The target is serine acetyltransferase from Pantoea, an enzyme of cysteine biosynthesis; the sequence shown may be one domain of it. The binder is a helical minibinder of 64 residues.

Target sequence: MKATELIKCDLYRYAAAKTFKKFLKYFLKNDAFNFCFWFRMSSHENKLLRRISKRIFKLKCRKFHIFLSPGTRIGAGMYIGHIDVGCIIINPGTQIGANFNISPNVCIGSNTGNCAVIGDNVYLAPNVSIVEGVNIGNDVVIGAGSVLTKDIPSYAVAAGNPAKVIKSHDKNGFIQNEVETGEKINSQAG

Starting binder: MSKEELIQLHKDLLESYKVVIKDEKKYKEFKRRAEKYLKENLGKNPTRREVFNFFEKQFREVQQ

Structure prediction before any mutation:
Amino acid sequence: MKATELIKCDLYRYAAAKTFKKFLKYFLKNDAFNFCFWFRMSSHENKLLRRISKRIFKLKCRKFHIFLSPGTRIGAGMYIGHIDVGCIIINPGTQIGANFNISPNVCIGSNTGNCAVIGDNVYLAPNVSIVEGVNIGNDVVIGAGSVLTKDIPSYAVAAGNPAKVIKSHDKNGFIQNEVETGEKINSQAG
Amino acid sequence: MSKEELIQLHKDLLESYKVVIKDEKKYKEFKRRAEKYLKENLGKNPTRREVFNFFEKQFREVQQ
């Protein structure tokens, strides 16, 4: 999927629209969408734009205390809640599906070289740590302060340290302005 | 992964899916398929992702 299409999908998560008027408003006034824009542009097909965008993206990462490498596989419609409230760390080997919601102080690490694989429509609440190369399904909610060491099936709500599945739901209601995409990185949670 | 790790992963996944699969008859069929998979793969060293993908596939199939 091209950077421009990803940017439109990310915009929809914030603005419920993909118009140029909304793009301009959110690019100028919403730091979280602005950050997502430069993240997507850091993988642009044009080499010159990509290089310039990587420089700008790294400055944004420093400003907001976000460790996220260019080219990290994050599906369409990423949403960062409350940017500049806390640190966010995403291991570059992580794979994340569409409509991702990430909150402040989330850490997605790797202790053994195995990286997490996360499906579509996943919400990570504040202060969640993923410390193993776990598999997370689709439509999953991880409760605040949770530490994940085990795989989480689709449609689960998990919480605790270590996190355990505590209930299920039919759909992740925390995902606002969900985008429909033809590209899914891990529709089967794996 | 080792045999011990596979047995533990299988147990952990079954516990999680018991919460997610609300229909008791569907869970019993899911569990039967998962136990068969364990017996067939105990000596074969599957990856964690292969096991997870199998469980998610069976979950979708029994929900139909």
């Amino acid at each position: 999927m091209k950077a421009t299409e990803l940017i439109k999908c990310d915009l929809y998560r914030y603005a419920a629209a993909k118009t140029f008027k909304k793009f301009l408003k959110y690019f100028l006034k919403n730091d979280a969408f602005n950050f997502c824009f430069w993240f997507r542009m850091s993988s642009h097909e044009n080499k010159l734009l990509r290089r310039i965008s990587k420089r700008i993206f790294k400055l944004k990462c420093r400003k907001f205390h976000i460790f996220l490498s260019p080219g990290t596989r994050i599906g369409a419609g990423m949403y960062i809640g409350h940017i500049d409230v806390g640190c966010i760390i995403i291991n570059p080997g992580t794979q994340i599906g569409a409509n991702f919601n990430i909150s402040p102080n989330v850490c997605i690490g790797s202790n053994t070289g195995n990286c997490a694989v996360i499906g579509d429509n996943v919400y990570l609440a504040p202060n969640v740590s993923i410390v193993e190369g776990v598999n997370i399904g689709n439509d999953v909610v991880i409760g605040a302060g949770s530490v994940l060491t085990k795989d989480i099936p689709s449609y689960a709500v998990a919480a605790g340290n270590p996190a355990k599945v505590i209930k299920s739901h039919d759909k992740n209601g925390f995902i606002q302005n969900e985008v429909e995409t033809g590209e899914k990185i891990n529709s089967q949670a794996g | 992964m080792s045999k011990e790790e596979l047995i533990q992963l299988h147990k952990d996944l079954l516990e999680s899916y018991k919460v997610v699969i609300k229909d008791e008859k569907k869970y019993k069929e899911f569990k039967r398929r998962a136990e068969k998979y364990l017996k067939e793969n105990l000596g074969k060293n599957p990856t964690r992702r292969e096991v997870f993908n199998f469980f998610e596939k069976q979950f979708r199939e029994v929900q139909q």

The site consists mostly of target loops, notably E132 to N138 and T149 to Y155, beside the strand residues A156 and V165 to S168. The binder meets it with helices 1 and 3. All structures and binding changes here are computed, and none has been confirmed by measurement. Each trial applies swaps to the parent, meaning the best design so far, and is judged against it.

## Trial 1

Problem: Assess whether S16->T + F52->L damages binding to the target.

Solution: It does; predicted binding suffers greatly, and the parent stays. In the parent, binder S16 rests against target P153 and V165, while binder F52 lies across target N135 to G137, D151 to P153 and A189. The variant cannot be placed reliably, so its contacts are unknown. Leucine may cover those loops less well than a flat ring, or threonine's branch may crowd helix 1.

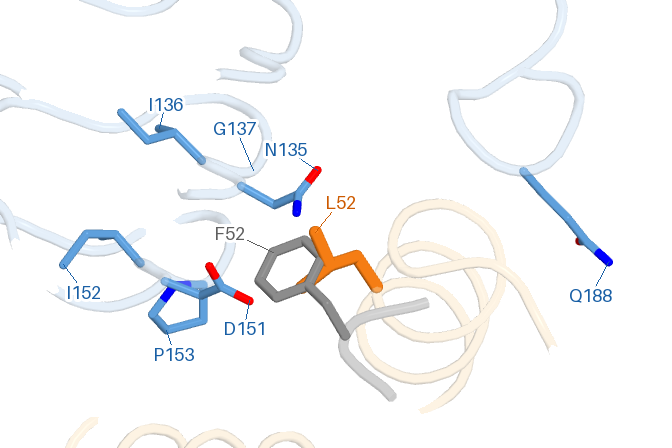
Binder F52->L, with the old side chain gray, the new one orange, and target residues including N135, I136 and I152 blue. Dashes in these pictures mark polar contacts in a single prediction; the discussion ignores those that don't recur across predictions.

## Trial 2

Problem: True or false: S16->W + V20->N would cost the binder some of its binding to the target.

Solution: True, much of the predicted binding is lost, and neither swap is kept. Binder V20 originally sits against target A156 and S168, one helical turn from binder S16. No trustworthy arrangement emerges for the variant. Tryptophan may be too large beside target P153, and asparagine puts a polar amide where a nonpolar side chain fitted.

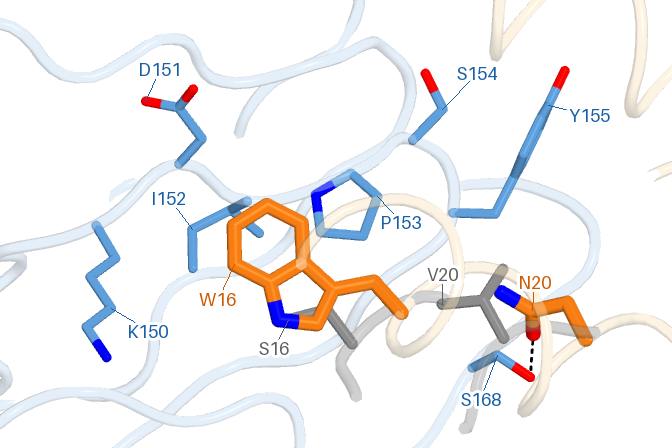
Binder S16->W + V20->N with target K150 to Y155 and S168.

## Trial 3

Problem: True or false: E56->Y + R60->Y makes the design a weaker binder of the target.

Solution: True, it is predicted to become far weaker, so the parent stands. On helix 3, binder E56 hydrogen-bonds to both the backbone and side chain of target S154 and touches target A189; binder R60 has no lasting contact. The variant's placement is uncertain. Losing the carboxylate that accepts those bonds is a plausible cause, though the swaps are not tested separately.

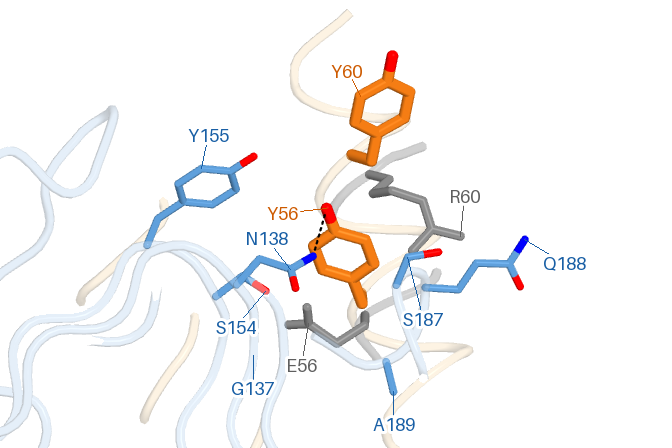
Binder E56->Y + R60->Y near target S154, Y155 and A189.

## Trial 4

Problem: Is K22->E + T47->S harmful or helpful?

Solution: Very harmful, according to the prediction, and both swaps are dropped. Both positions lie in binder loops: K22 only grazes target S168, and T47 makes no consistent contact. These contacts do not explain why the variant has no dependable bound position.

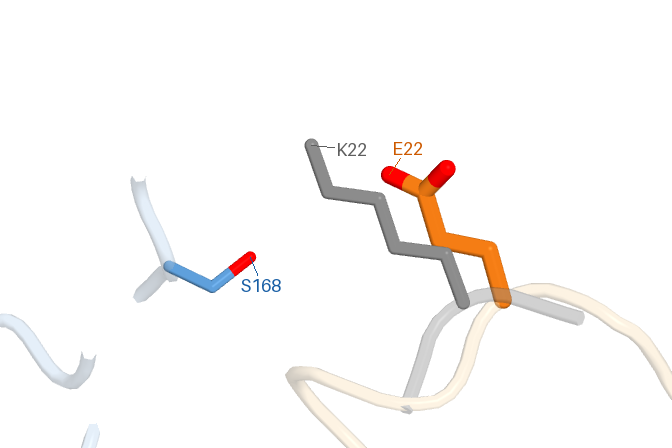
Binder K22->E, overlaid on the parent's pose, beside target S168.

## Trial 5

Problem: Assess whether S16->L + F52->N damages binding to the target.

Solution: It does; modelled binding suffers badly, and the parent is unchanged. The parent's contacts around target P153 give way to an unresolved interface. Asparagine offers little of the broad nonpolar surface of binder F52, and leucine may overfill the space around binder position 16. Either could account for the loss.

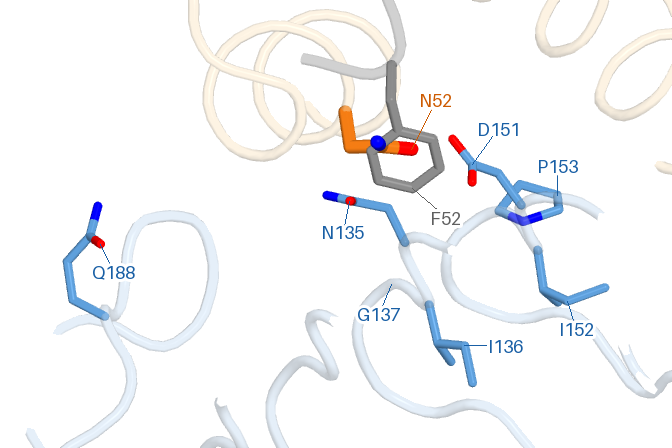
Binder F52->N among target N135 to G137 and D151 to P153.

## Trial 6

Problem: True or false: V19->E + R48->S would cost the binder some of its binding.

Solution: True, the computed loss is large, and the pair is discarded. Binder V19 leans on target V165 and K167. Binder R48 forms a salt bridge with target D151, hydrogen-bonds to the target backbone at T149 and lies along target V134. The variant yields no reliable complex, but serine is presumably too short to replace arginine, and glutamate may sit poorly against nonpolar target V165.

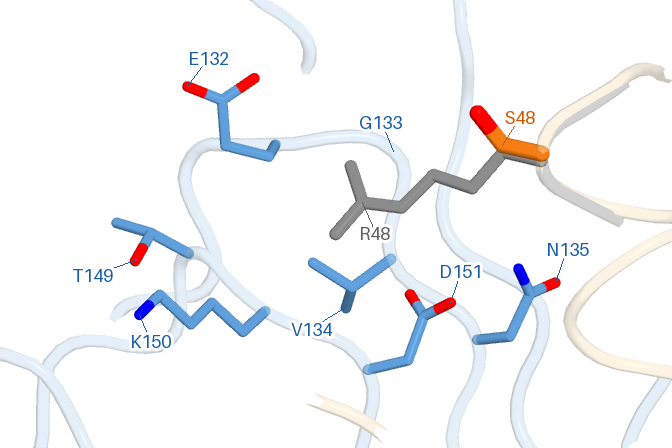
Binder R48->S, overlaid on the parent's pose, with target V134, T149 and D151.

## Trial 7

Problem: True or false: S16->F + R49->N makes the design a weaker binder.

Solution: True, it is expected to be much weaker, and the parent remains. Binder R49, on helix 3, touches target V117 and hydrogen-bonds to target N135; the variant's contacts cannot be assigned. Asparagine can also form hydrogen bonds but may lack the reach, while phenylalanine again adds bulk near target P153.

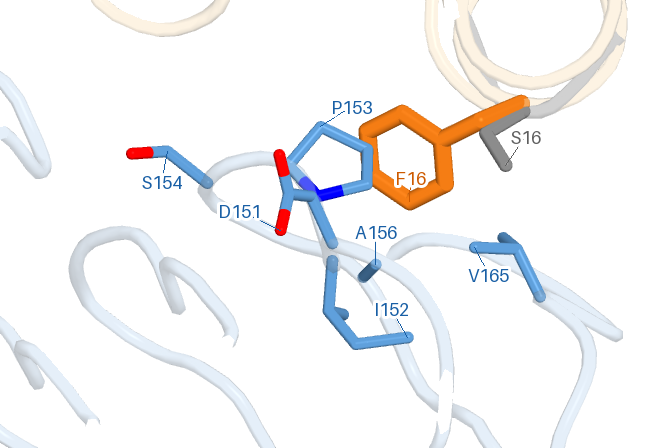
Binder S16->F, overlaid on the parent's pose, with target P153, A156 and V165.

## Trial 8

Problem: Is F52->L + E56->V harmful or helpful?

Solution: Harmful, apparently, with a steep predicted drop, so neither swap carries forward. The model finds no convincing fit. Binder helix 3 gives up both the ring that spans the target loops and the carboxylate that bonds to target S154. Valine's side chain cannot make those hydrogen bonds, so both swaps may contribute.

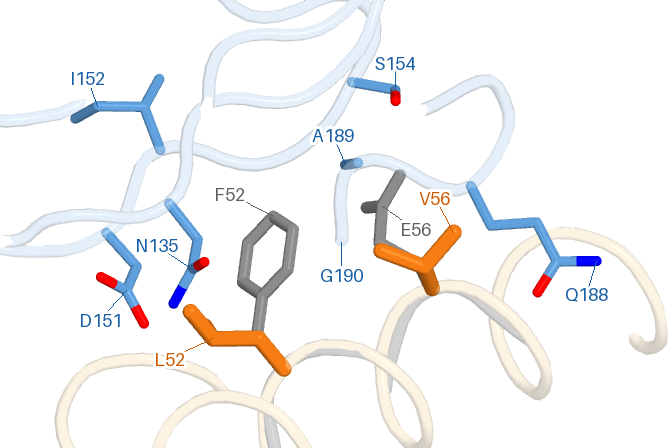
Binder F52->L + E56->V, overlaid on the parent's pose, with target N135, I152 and S154.

## Trial 9

Problem: Assess whether D12->I + F52->M damages binding to the target.

Solution: It does; predicted binding falls sharply, and the parent is kept. Binder D12, on helix 1, forms a salt bridge with target K150, which uncharged isoleucine cannot do. Methionine is nonpolar but flexible, and may be a poor substitute for the rigid ring of binder F52. Where the variant would sit is unclear.

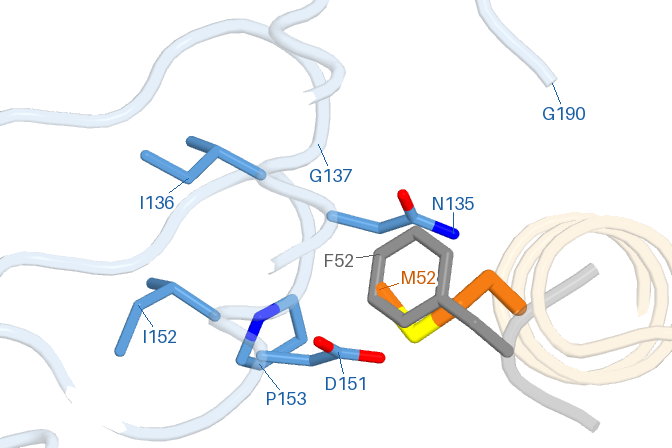
Binder F52->M with target N135 to G137 and D151 to P153.

## Trial 10

Problem: True or false: L13->F + F52->M would cost the binder some of its binding.

Solution: True, much of the modelled binding is lost, and the swaps are set aside. Binder L13 only brushes target D151 in the parent, and the variant has no well-defined placement. Methionine at binder position 52 now fares badly with different partner swaps, which casts suspicion on it, although a larger residue at 13 could disturb packing too.

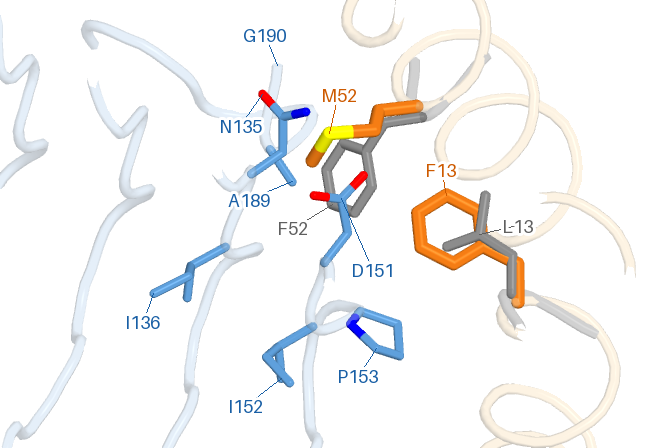
Binder L13->F + F52->M, overlaid on the parent's pose, with target N135, D151 and P153.

## Trial 11

Problem: True or false: V19->A + E56->K makes the design a weaker binder.

Solution: True, it becomes far weaker in the prediction, and the parent holds. No new contacts can be read with confidence. Alanine probably reaches less far toward target V165 and K167, while lysine reverses the charge at binder position 56 and cannot accept hydrogen bonds from target S154.

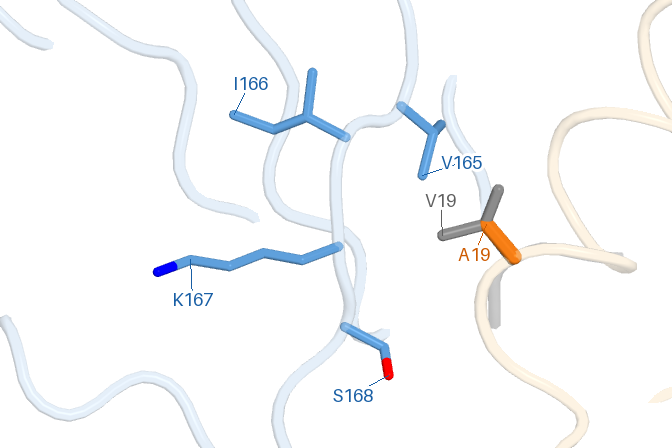
Binder V19->A, overlaid on the parent's pose, beside target V165 to S168.

## Trial 12

Problem: Is H10->Q + Q63->M harmful or helpful?

Solution: Helpful, apparently, with a large predicted gain, and this variant becomes the parent. Neither binder position 10, on helix 1, nor 63, on helix 3, keeps in contact with the target before or after. Elsewhere, binder F59, already against target Y155, now also meets target S154. The swaps may act indirectly through how the helices settle, but their own contacts do not explain the gain.

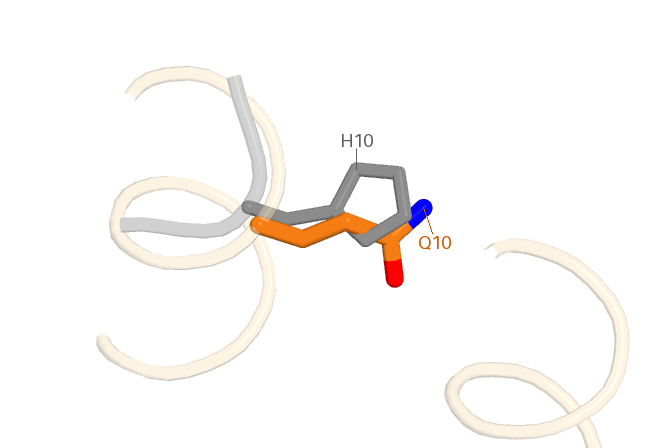
Binder H10->Q, with no target residue near enough to draw.

## Trial 13

Problem: Assess whether S16->A + M63->Q damages binding to the target.

Solution: It doesn't; predicted binding improves, giving a new parent that retains Q10. Binder A16 touches target P153 just as serine does in the previous parent, and binder position 63 returns to glutamine, still without stable contact. Alanine is small, favors helices and suits proline's nonpolar ring. It is a plausible source of the gain, though the reversion may contribute.

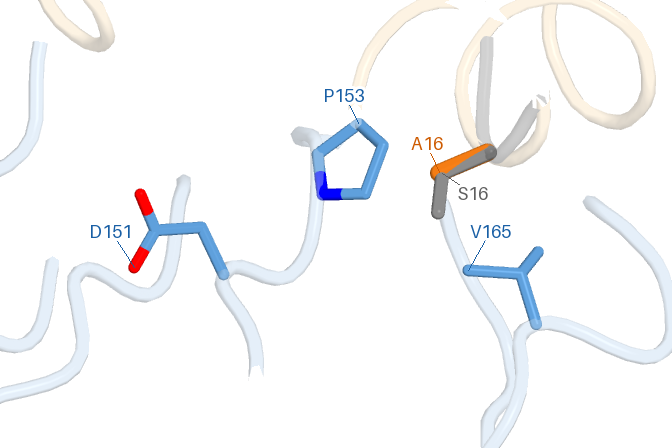
Binder S16->A with target D151, P153 and V165.

## Trial 14

Problem: True or false: Q8->E + V62->I would cost the binder some of its binding.

Solution: False; predicted binding is retained at about the same level, and the parent stays. Binder positions 8, on helix 1, and 62, on helix 3, make no persistent target contact in either form. The added charge and bulk probably have little to act on.

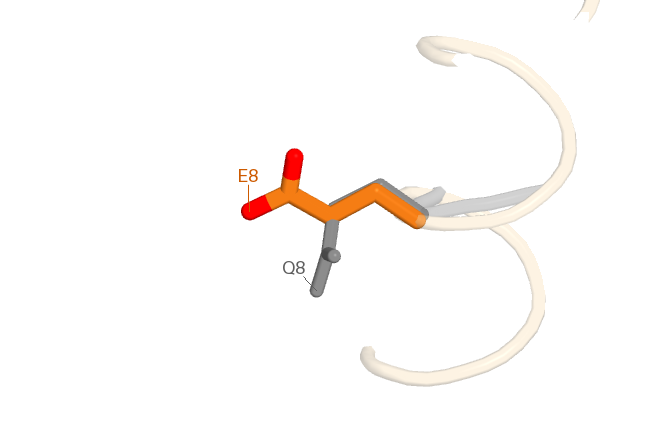
Binder Q8->E, with no target residue close enough to show.

## Trial 15

Problem: True or false: R49->Y + F52->D makes the design a weaker binder.

Solution: True, it is computed to be far weaker, and the swaps are rejected. In the parent, binder R49 and F52 both engage target N135, with the ring also covering target I136, G137, D151 and I152. The variant cannot be positioned with confidence. Aspartate removes that ring and may be repelled by target D151, while tyrosine may not reproduce arginine's hydrogen bond.

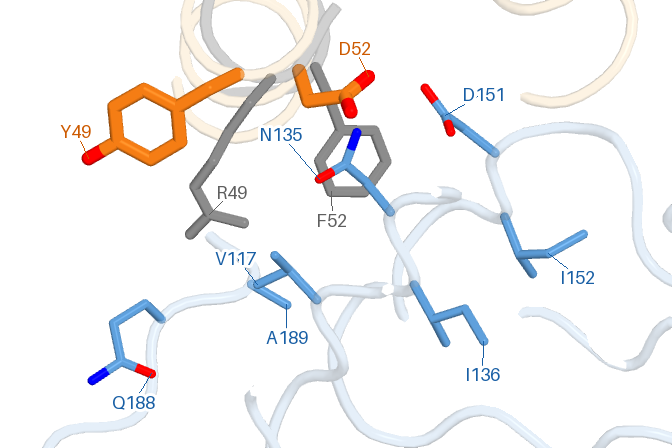
Binder R49->Y + F52->D, overlaid on the parent's pose, with target V117, N135 and D151.

## What the target wants

The best design comes from trial 13. It differs from the start by H10->Q + S16->A and is predicted to bind far better, with a confidently modelled interface.

Final binder: MSKEELIQLQKDLLEAYKVVIKDEKKYKEFKRRAEKYLKENLGKNPTRREVFNFFEKQFREVQQ

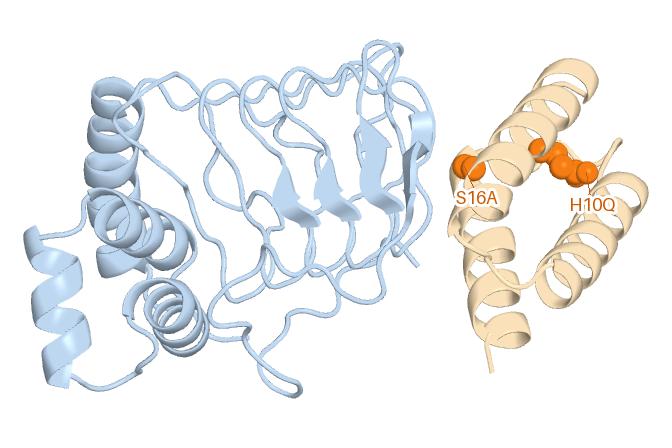
The final complex, with the target pale blue, the binder pale orange and the side chains that differ from the start as orange spheres.

On binder helix 3, the predictions favor an aromatic F52 across the target loops, an acidic E56 bonding to target S154, and F59 against target S154 and Y155. Long, basic side chains complete this face: binder R48 pairs with target E132 and D151, and binder R49 reaches target N135. On helix 1, they favor an acidic D12 opposite target K150, a small alanine at 16 against target P153, which binder Y17 also touches, and nonpolar V19 and V20 against the target strands. Binder Q10 is present in both improved designs, although it lies outside the interface.

The predictions argue against extra bulk at binder position 16, replacing the ring at 52, removing the carboxylate at 56, or shortening the arginines. Even binder loop positions with little target contact call for care. Because every trial pairs its swaps, these preferences for individual positions remain inferences.